Interface edits to a nanobody against a Treponema RelE/StbE family toxin

The target is a RelE/StbE family addiction module toxin from Treponema, possibly a single domain of it: MANNWIVEFYETKAGEKPSLDFINTLEIKLKAKVFRDLGLLENKGNELRLPYSQHIDDGIFELRTIQGNNIVRHLYFFIIEKKIIITHGFRKKTQKTPLSEIQRAKDYRTDYLNRNLEAGGKK

The starting binder is a nanobody, numbered sequentially along its chain: QVQLQESGGGLVQAGGSLRLSCAVSGIIVSRNRMYWYRQAPGKQRELVAIIMGSGDTFYADSAKGRFTISRDNTKNTVYLQMDNLKPEDTAVYYCNAFVGDEDYWGQGTQVTVSS

Modelled complex:
């Protein structure tokens, strides 16, 4: 079988990748599980469901990674051409995703769309 | 069917270099995430390096700065360049792909680093 979706890490104007930076702080088994779950997202895309993924707000989705007692989340959104943009990750501290993390994902989405849609056709 | 075959292992002195190859068939390496793992005797298999379909790379802390994952899309082959090898790098190295919820593994290639 082949993967149907392309997963990309959001890159800031300064060239940093918040998701990759976060993943680099994780223990090796948890890092490996994150990449495993990204593989599921690449295969399933918008069909990925609980317990792995959940729509959170306004087109922001949450990828849920559990390894032992460690729980991390990555927020993401969809764009055209079966592309998924991972905005950033964080450790779970509460059952509900903090509004600050949701707003952070939306801000990154706005930055991404402004820089990439402008290149693709103008907005 | 997806098939992976590693080569390039061997015996090398500490401080030396090796380049591992993973010949891939059944999937296109430039469209799939490809992994290198290793397993030392008595230890669990551990992640070494990843190359994403986008070309982005990631390394375990133990490999960072010494190992380089790459690919040749015309040969459908993934590489692991290992420099400044240490005795603790001694392990069987495996190429891996995770596609369609299934893992595909090569047979592995032995790397032995002597002091």
């Amino acid at each position: 079988m082949a993967n149907n979706w392309i997963v990309e890490f959001y890159e800031t104007k300064a060239g940093e990748k918040p998701s990759l930076d976060f993943i680099n702080t994780l223990e090796i088994k948890l890092k490996a599980k994150v990449f495993r779950d990204l593989g599921l997202l690449e295969n399933k895309g918008n069909e990925l469901r609980l317990p792995y993924s959940q729509h959170i707000d306004d087109g922001i989705f949450e990828l849920r990674t559990i390894q032992g007692n460690n729980i991390v989340r990555h927020l993401y959104f969809f764009i055209i051409e079966k592309k998924i943009i991972i905005t950033h990750g964080f450790r779970k501290k509460t059952q509900k995703t903090p509004l600050s993390e949701i707003q952070r994902a939306k801000d990154y989405r706005t930055d991404y769309l402004n820089r990439n849609l402008e290149a693709g056709g103008k907005k | 069917q997806v098939q992976l075959q590693e080569s390039g292992g061997g015996l090398v002195q500490a401080g030396g270099s090796l380049r591992l190859s993973c010949a891939v068939s059944g999937i296109i390496v430039s469209r799939n995430r490809m992994y290198w793992y290793r397993q030392a005797p008595g230890k669990q298999r551990e992640l070494v390096a990843i190359i994403m379909g986008s070309g982005d790379t990631f390394y375990a802390d133990s490999a960072k700065g010494r190992f380089t994952i790459s690919r040749d899309n015309t040969k459908n082959t993934v590489y692991l360049q290992m420099d400044n090898l240490k005795p603790e790098d001694t392990a069987v190295y495996y190429c891996n792909a995770f596609v369609g919820d299934e893992d595909y593994w090569g047979q592995g290639t032995q790397v032995t680093v002597s002091s």

Nothing here was measured; all structures and effects on binding are computed predictions.

Mutant 1. With aspartate in place of Tyr35 (CDR1) and isoleucine in place of Phe98 (CDR3), predicted affinity falls. In the starting template, Tyr35 hydrogen-bonds to the backbone of target Phe35, and Phe98 rests against target Arg36, Gly39 and Leu40. The mutant has no reliable modelled position, so the loss cannot be traced to either ring.

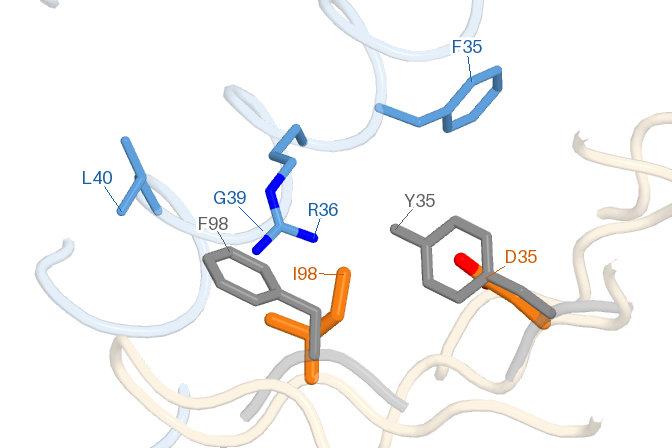
Asp35 and Ile98 near target Phe35, Arg36, Gly39 and Leu40, with old side chains gray, new ones orange and target residues blue. Throughout, dashed lines are the polar contacts of just the one model drawn; the text counts only contacts that most of the models share.

Mutant 2. Tryptophan in place of Tyr35 leaves predicted affinity essentially unchanged. The hydrogen bond gives way to packing against target Ala32, Phe35 and Arg36, which may compensate for it. The template keeps tyrosine.

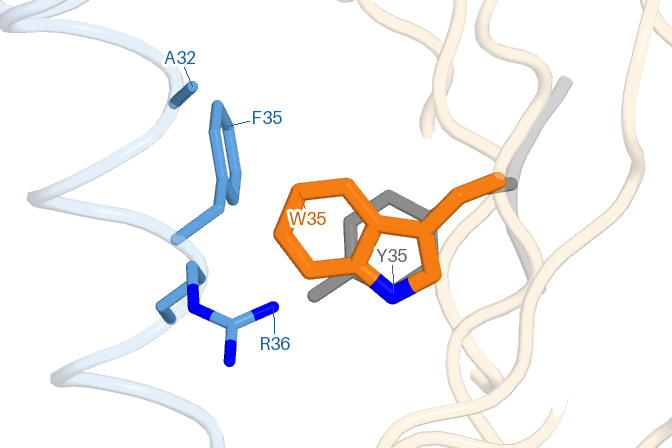
Trp35 with target Ala32, Phe35 and Arg36.

Mutant 3. Leucine in place of Val99 and glutamate in place of Asp103, both in CDR3, are together computed to be unfavorable. Val99 only grazes the target's first three residues, whereas Asp103 forms a salt bridge with target Arg36. Although glutamate preserves the charge, the model finds no convincing complex.

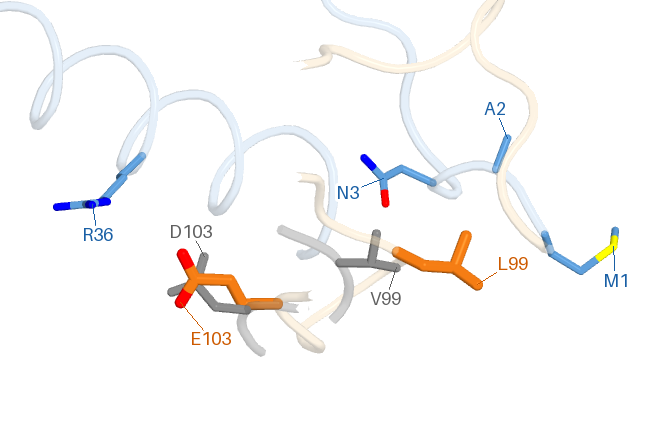
Leu99 and Glu103 with target Met1, Ala2, Asn3 and Arg36.

Mutant 4. Glutamine in place of Met52 and tryptophan in place of Phe58, both in CDR2, make predicted affinity fall sharply. Met52 lies against target Phe9 and Phe35, and Phe58 against target Leu20, Ile23 and Phe35. Added polarity or bulk could disrupt this hydrophobic patch, but the mutant's placement is too uncertain to tell.

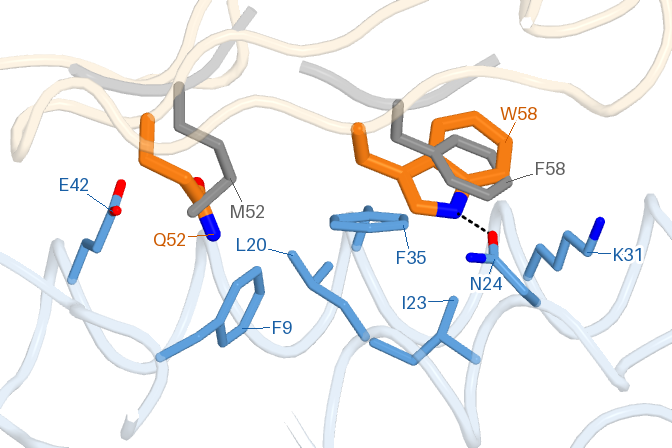
Gln52 and Trp58 with target Phe9, Leu20, Ile23 and Phe35.

Mutant 5. With histidine in place of Thr57 (CDR2) and glutamate in place of Asp103, the modelled interface deteriorates. Thr57 makes only marginal contact with target Leu20, and again no dependable arrangement emerges. Glu103 is shared with mutant 3, suggesting that the salt bridge to target Arg36 suits the shorter acid, though this edit is not isolated.

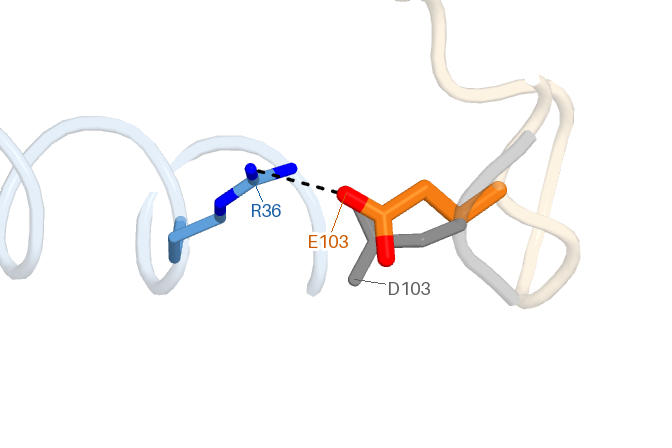
Glu103 with target Arg36.

Mutant 6. Tyrosine in place of Arg33 (CDR1) raises predicted affinity. Arginine bonds to the backbone of target Phe35, touches target Leu38 and pairs with target Glu42. Tyrosine instead lies along target Phe35, Leu38, Gly39 and Glu42, where the glycine probably leaves room for a ring. Binder Tyr37 and Asn96 gain hydrogen bonds to target Arg36, while Phe98 loses target Gly39 and Leu40. This mutant becomes the template.

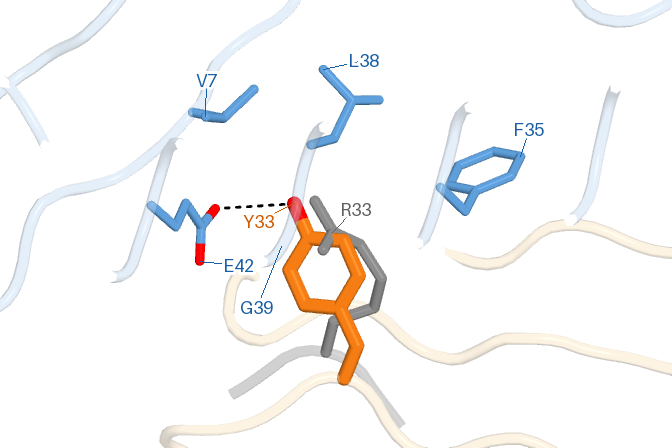
Tyr33 with target Phe35, Leu38, Gly39 and Glu42.

Mutant 7. Isoleucine in place of Tyr35, with tyrosine in place of Phe58, is computed to be strongly unfavorable. Tyr35 only brushes the target in this template, and Ile35 makes no consistent contact. Tyr58 adds a hydrogen bond to target Lys31, and binder Ser54 and Asp56 bond to the backbone of a target strand. However, binder Tyr37, Gln44 and Leu47 lose target Arg36, Lys29 and Ile28, respectively, and these framework losses may outweigh the gains.

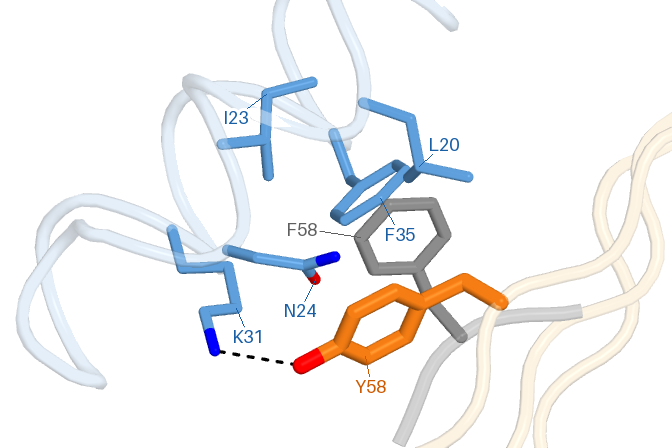
Tyr58 with target Leu20, Asn24, Lys31 and Phe35.

Mutant 8. With asparagine in place of Tyr33, predicted affinity falls. The packing of the ring shrinks to glancing contact with target Phe35, Gly39 and Glu42. Asparagine seems too short to cover this surface, and small gains at binder Tyr59 and Phe98 do not compensate.

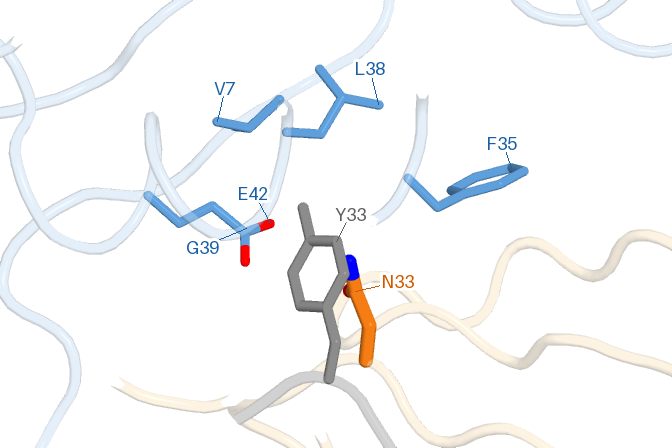
Asn33 with target Phe35, Gly39 and Glu42.

Mutant 9. Tryptophan in place of Phe58 and aspartate in place of Phe98 cause the modelled interface to deteriorate severely. In the template, Phe58 contacts target Ile23, Asn24, Lys31 and Phe35, and Phe98 contacts target Arg36. The mutant cannot be positioned reliably. As in mutant 4, tryptophan may be too large, but Asp98 could also contribute.

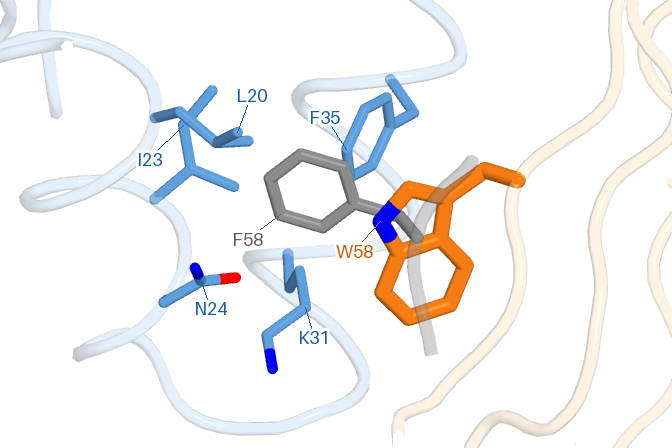
Trp58 with target Ile23, Asn24, Lys31 and Phe35.

Mutant 10. With threonine in place of Asp56 (CDR2) and asparagine in place of Phe58, the modelled interface improves. Thr56 settles against target Phe9, which aspartate hardly reaches. Asn58 retains contact with target Phe35 and hydrogen-bonds to target Asn24 and Lys31, polar residues that phenylalanine merely leans on. The backbone of binder Tyr59 also bonds to target Lys31. Both edits plausibly match their surroundings better, and both enter the template.

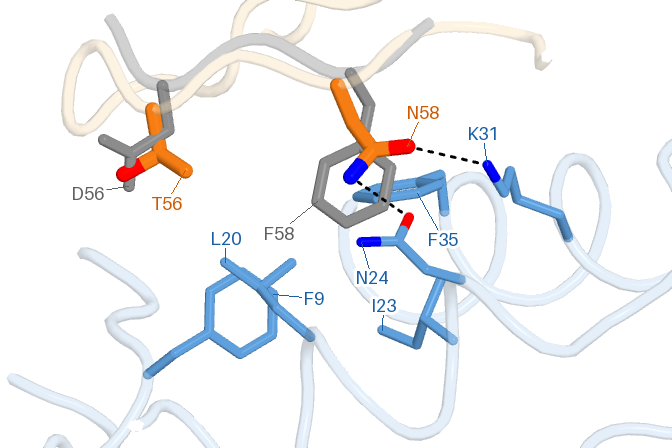
Thr56 and Asn58 with target Phe9, Asn24, Lys31 and Phe35.

Mutant 11. Glutamine in place of Tyr33 is computed to be unfavorable. It hydrogen-bonds to the backbone of target Phe35, and the backbone of binder Gly53 bonds to target Glu42. These gains apparently do not repay the lost packing on target Leu38, Gly39 and Glu42.

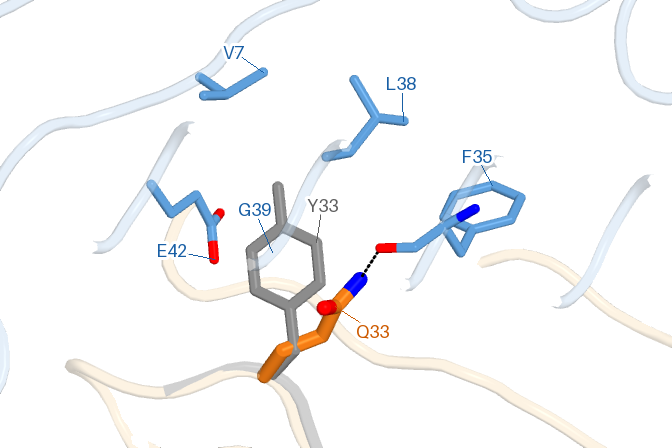
Gln33 with target Phe35, Leu38, Gly39 and Glu42.

Mutant 12. Predicted affinity falls with tryptophan in place of both Tyr35 and Asn96 (CDR3). Both rings lie against target Arg36, but the hydrogen bonds to it from binder Asn96 and Tyr37 disappear, as does the bond from Tyr35 to the target backbone. Trp35 alone was neutral on the starting template, which casts suspicion on Trp96 or on crowding between the two.

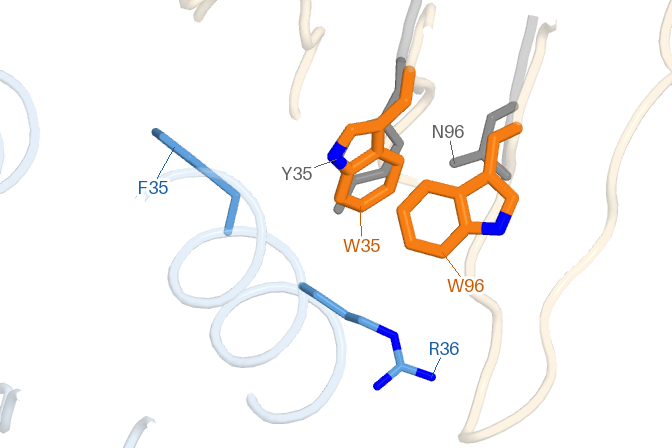
Trp35 and Trp96 with target Phe35 and Arg36.

Mutant 13. Lysine in place of Ser54 (CDR2) and glycine in place of Asp103 produce a steep fall in predicted affinity. Lys54 keeps serine's contact with target Ile6 and adds a salt bridge to target Glu8. Target Arg36, however, loses its bonds to binder Asp103, Tyr37 and Asn96, gaining only one to the backbone of binder Asp101. The breakup of this network is the likely cost.

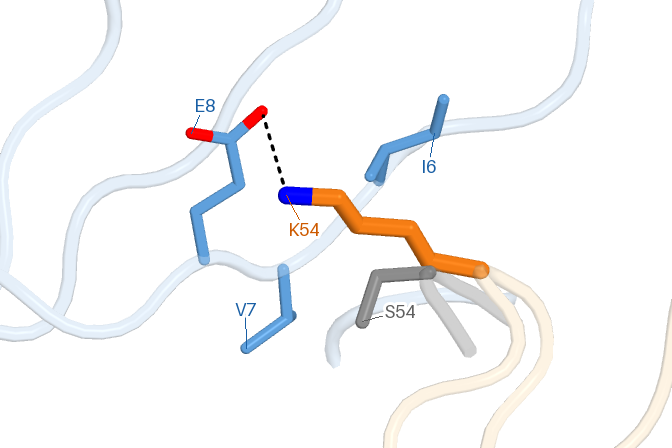
Lys54 with target Ile6, Val7 and Glu8.

Mutant 14. With glutamine in place of Tyr33 and proline in place of Gly53 (CDR2), predicted affinity rises. Gln33 bonds to the backbone of target Phe35 and to target Glu42, while keeping tyrosine's packing on target Gly39 and Glu42. Pro53 rests on target Glu42, which glycine scarcely meets. Binder Thr56 gains target Leu20, although Tyr35 loses its hydrogen bond. Comparison with mutant 11 shows that proline makes the difference when glutamine is present, perhaps by stiffening the loop. The pair is carried forward.

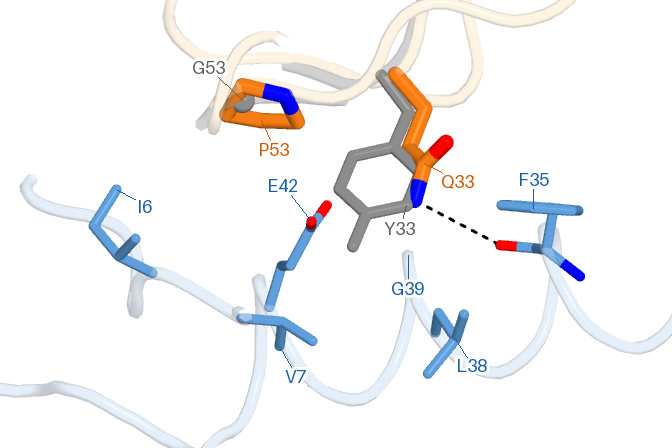
Gln33 and Pro53 with target Phe35, Gly39 and Glu42.

Mutant 15. Serine in place of Thr56, with isoleucine in place of Phe98, is computed to be highly unfavorable. Ser56 retains target Phe9 but loses target Leu20, and Ile98 retains target Arg36 but loses target Leu40. Binder Tyr35 also stops packing against target Arg36. Thinner packing at both sites may explain the result, though their shares are unknown.

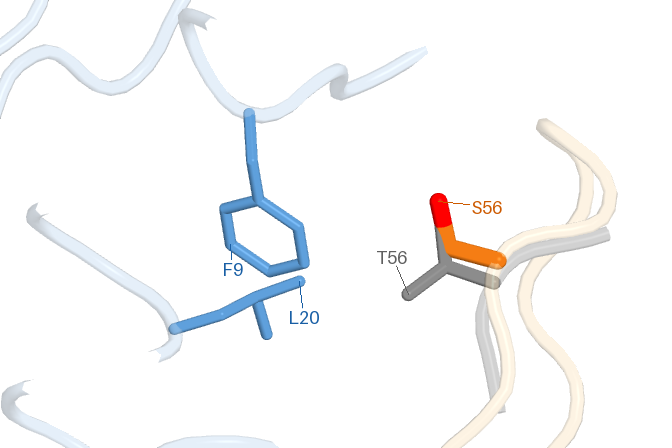
Ser56 with target Phe9 and Leu20.

Mutant 16. Glutamine in place of Phe98 improves the modelled interface. It gives up target Leu40, but lies against target Arg36 and Gly39 and hydrogen-bonds to the backbone of that arginine. Binder Tyr35 regains its bond to the target backbone, and binder Tyr37 and Ile27 add packing, while Gln33 loses its bond to target Glu42. An amide can donate a hydrogen bond, unlike phenylalanine, isoleucine or aspartate, which may explain its advantage. Gln98 joins the template.

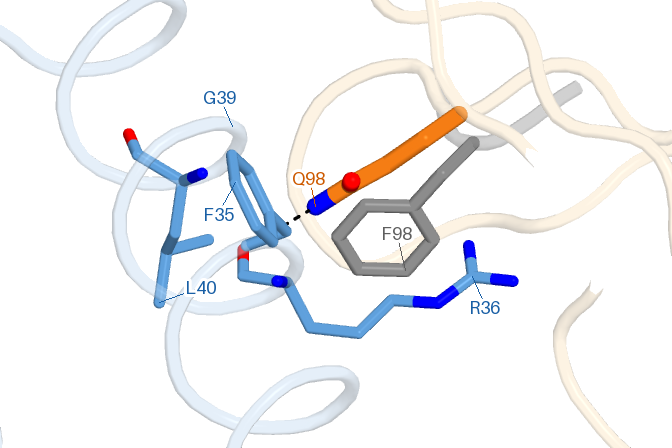
Gln98 with target Arg36, Gly39 and Leu40.

Mutant 17. Methionine in place of Asn32 (CDR1) has no clear effect on predicted affinity. Hydrogen bonds to target Met1 and Asn3 are exchanged for packing on target Ala2, and binder Gly26 and Ile28 lose their backbone bonds to target Met1. These bonds to the target's N-terminus therefore appear dispensable. The template is unchanged.

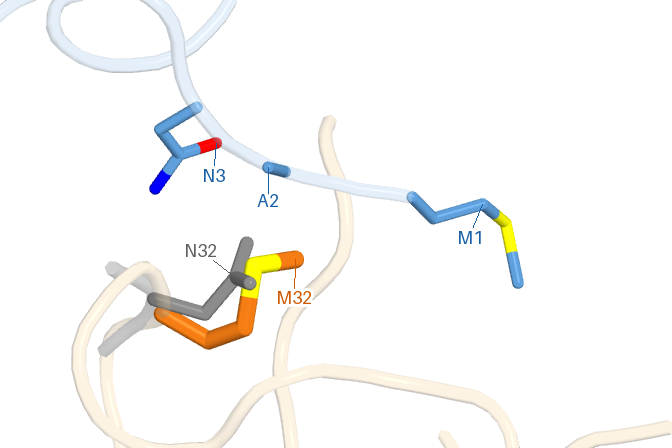
Met32 with target Met1, Ala2 and Asn3.

Mutant 18. With arginine in place of Ile50 (CDR2), predicted affinity falls steeply. Isoleucine sits against target Phe35, and the mutant yields no trustworthy complex. A long, charged side chain is probably hard to bury in this hydrophobic contact.

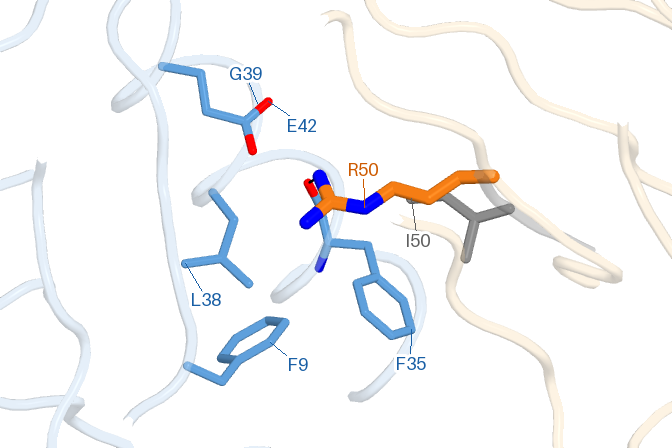
Arg50 near target Phe9, Phe35 and Leu38.

Mutant 19. Threonine in place of Gln33 and methionine in place of Asn58 are jointly computed to be unfavorable. Thr33 bonds to target Glu42 but loses glutamine's packing and its bond to the backbone of target Phe35. Met58 contacts target Ile23, Asn24, Lys31 and Phe35 without asparagine's hydrogen bonds. CDR1 also loses contacts with target Met1. Either edit could account for the result.

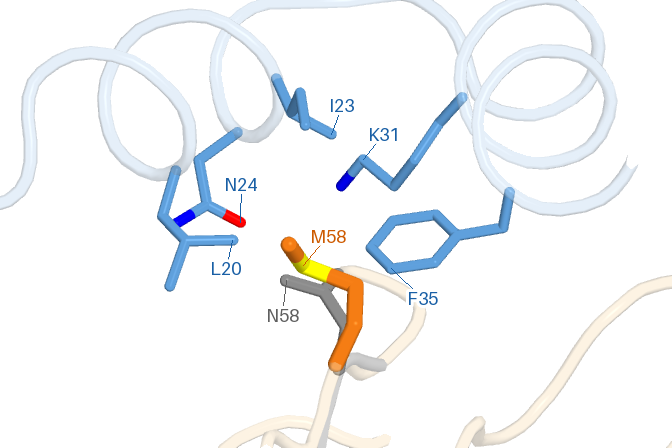
Met58 with target Ile23, Asn24, Lys31 and Phe35.

The best design is mutant 16, which carries Gln33, Pro53, Thr56, Asn58 and Gln98 and has a confidently modelled interface far better than the starting one: QVQLQESGGGLVQAGGSLRLSCAVSGIIVSRNQMYWYRQAPGKQRELVAIIMPSGTTNYADSAKGRFTISRDNTKNTVYLQMDNLKPEDTAVYYCNAQVGDEDYWGQGTQVTVSS

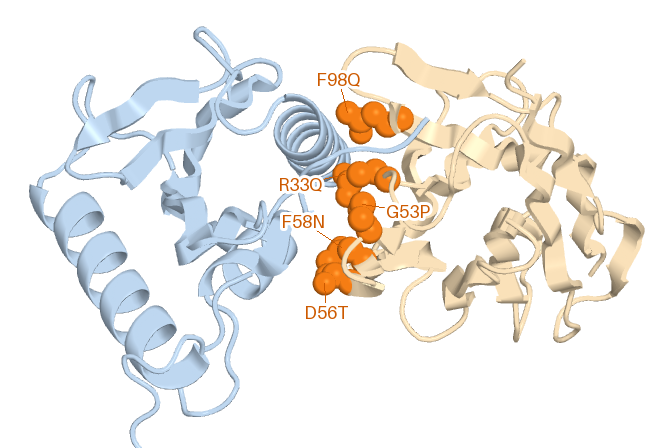
The final complex, with the target pale blue, the binder pale orange and side chains that differ from the start as orange spheres.

The predictions favor a binder centered on target Phe35 and Arg36. Binder Ile50 and Met52 supply hydrophobic packing against the phenylalanine, while Gln33 and Tyr35 bond to its backbone. The arginine is held by a salt bridge from Asp103 and hydrogen bonds from Tyr37 and Asn96, with Gln98 reaching its backbone. On the flanks, the favored design places a small amide at binder position 58 for target Asn24 and Lys31, and threonine at 56 for target Phe9 and Leu20. Position 33 suits either tyrosine or, with Pro53, glutamine.

The predictions argue against arginine at binder position 50, asparagine at 33, and glutamine at 33 without the proline. With less certainty, because these edits came in pairs, they also disfavor tryptophan at 58 or 96, isoleucine or aspartate at 35 or 98, and replacement of Asp103. New contacts at the edge of the site are not expected to repay broken bonds to target Arg36.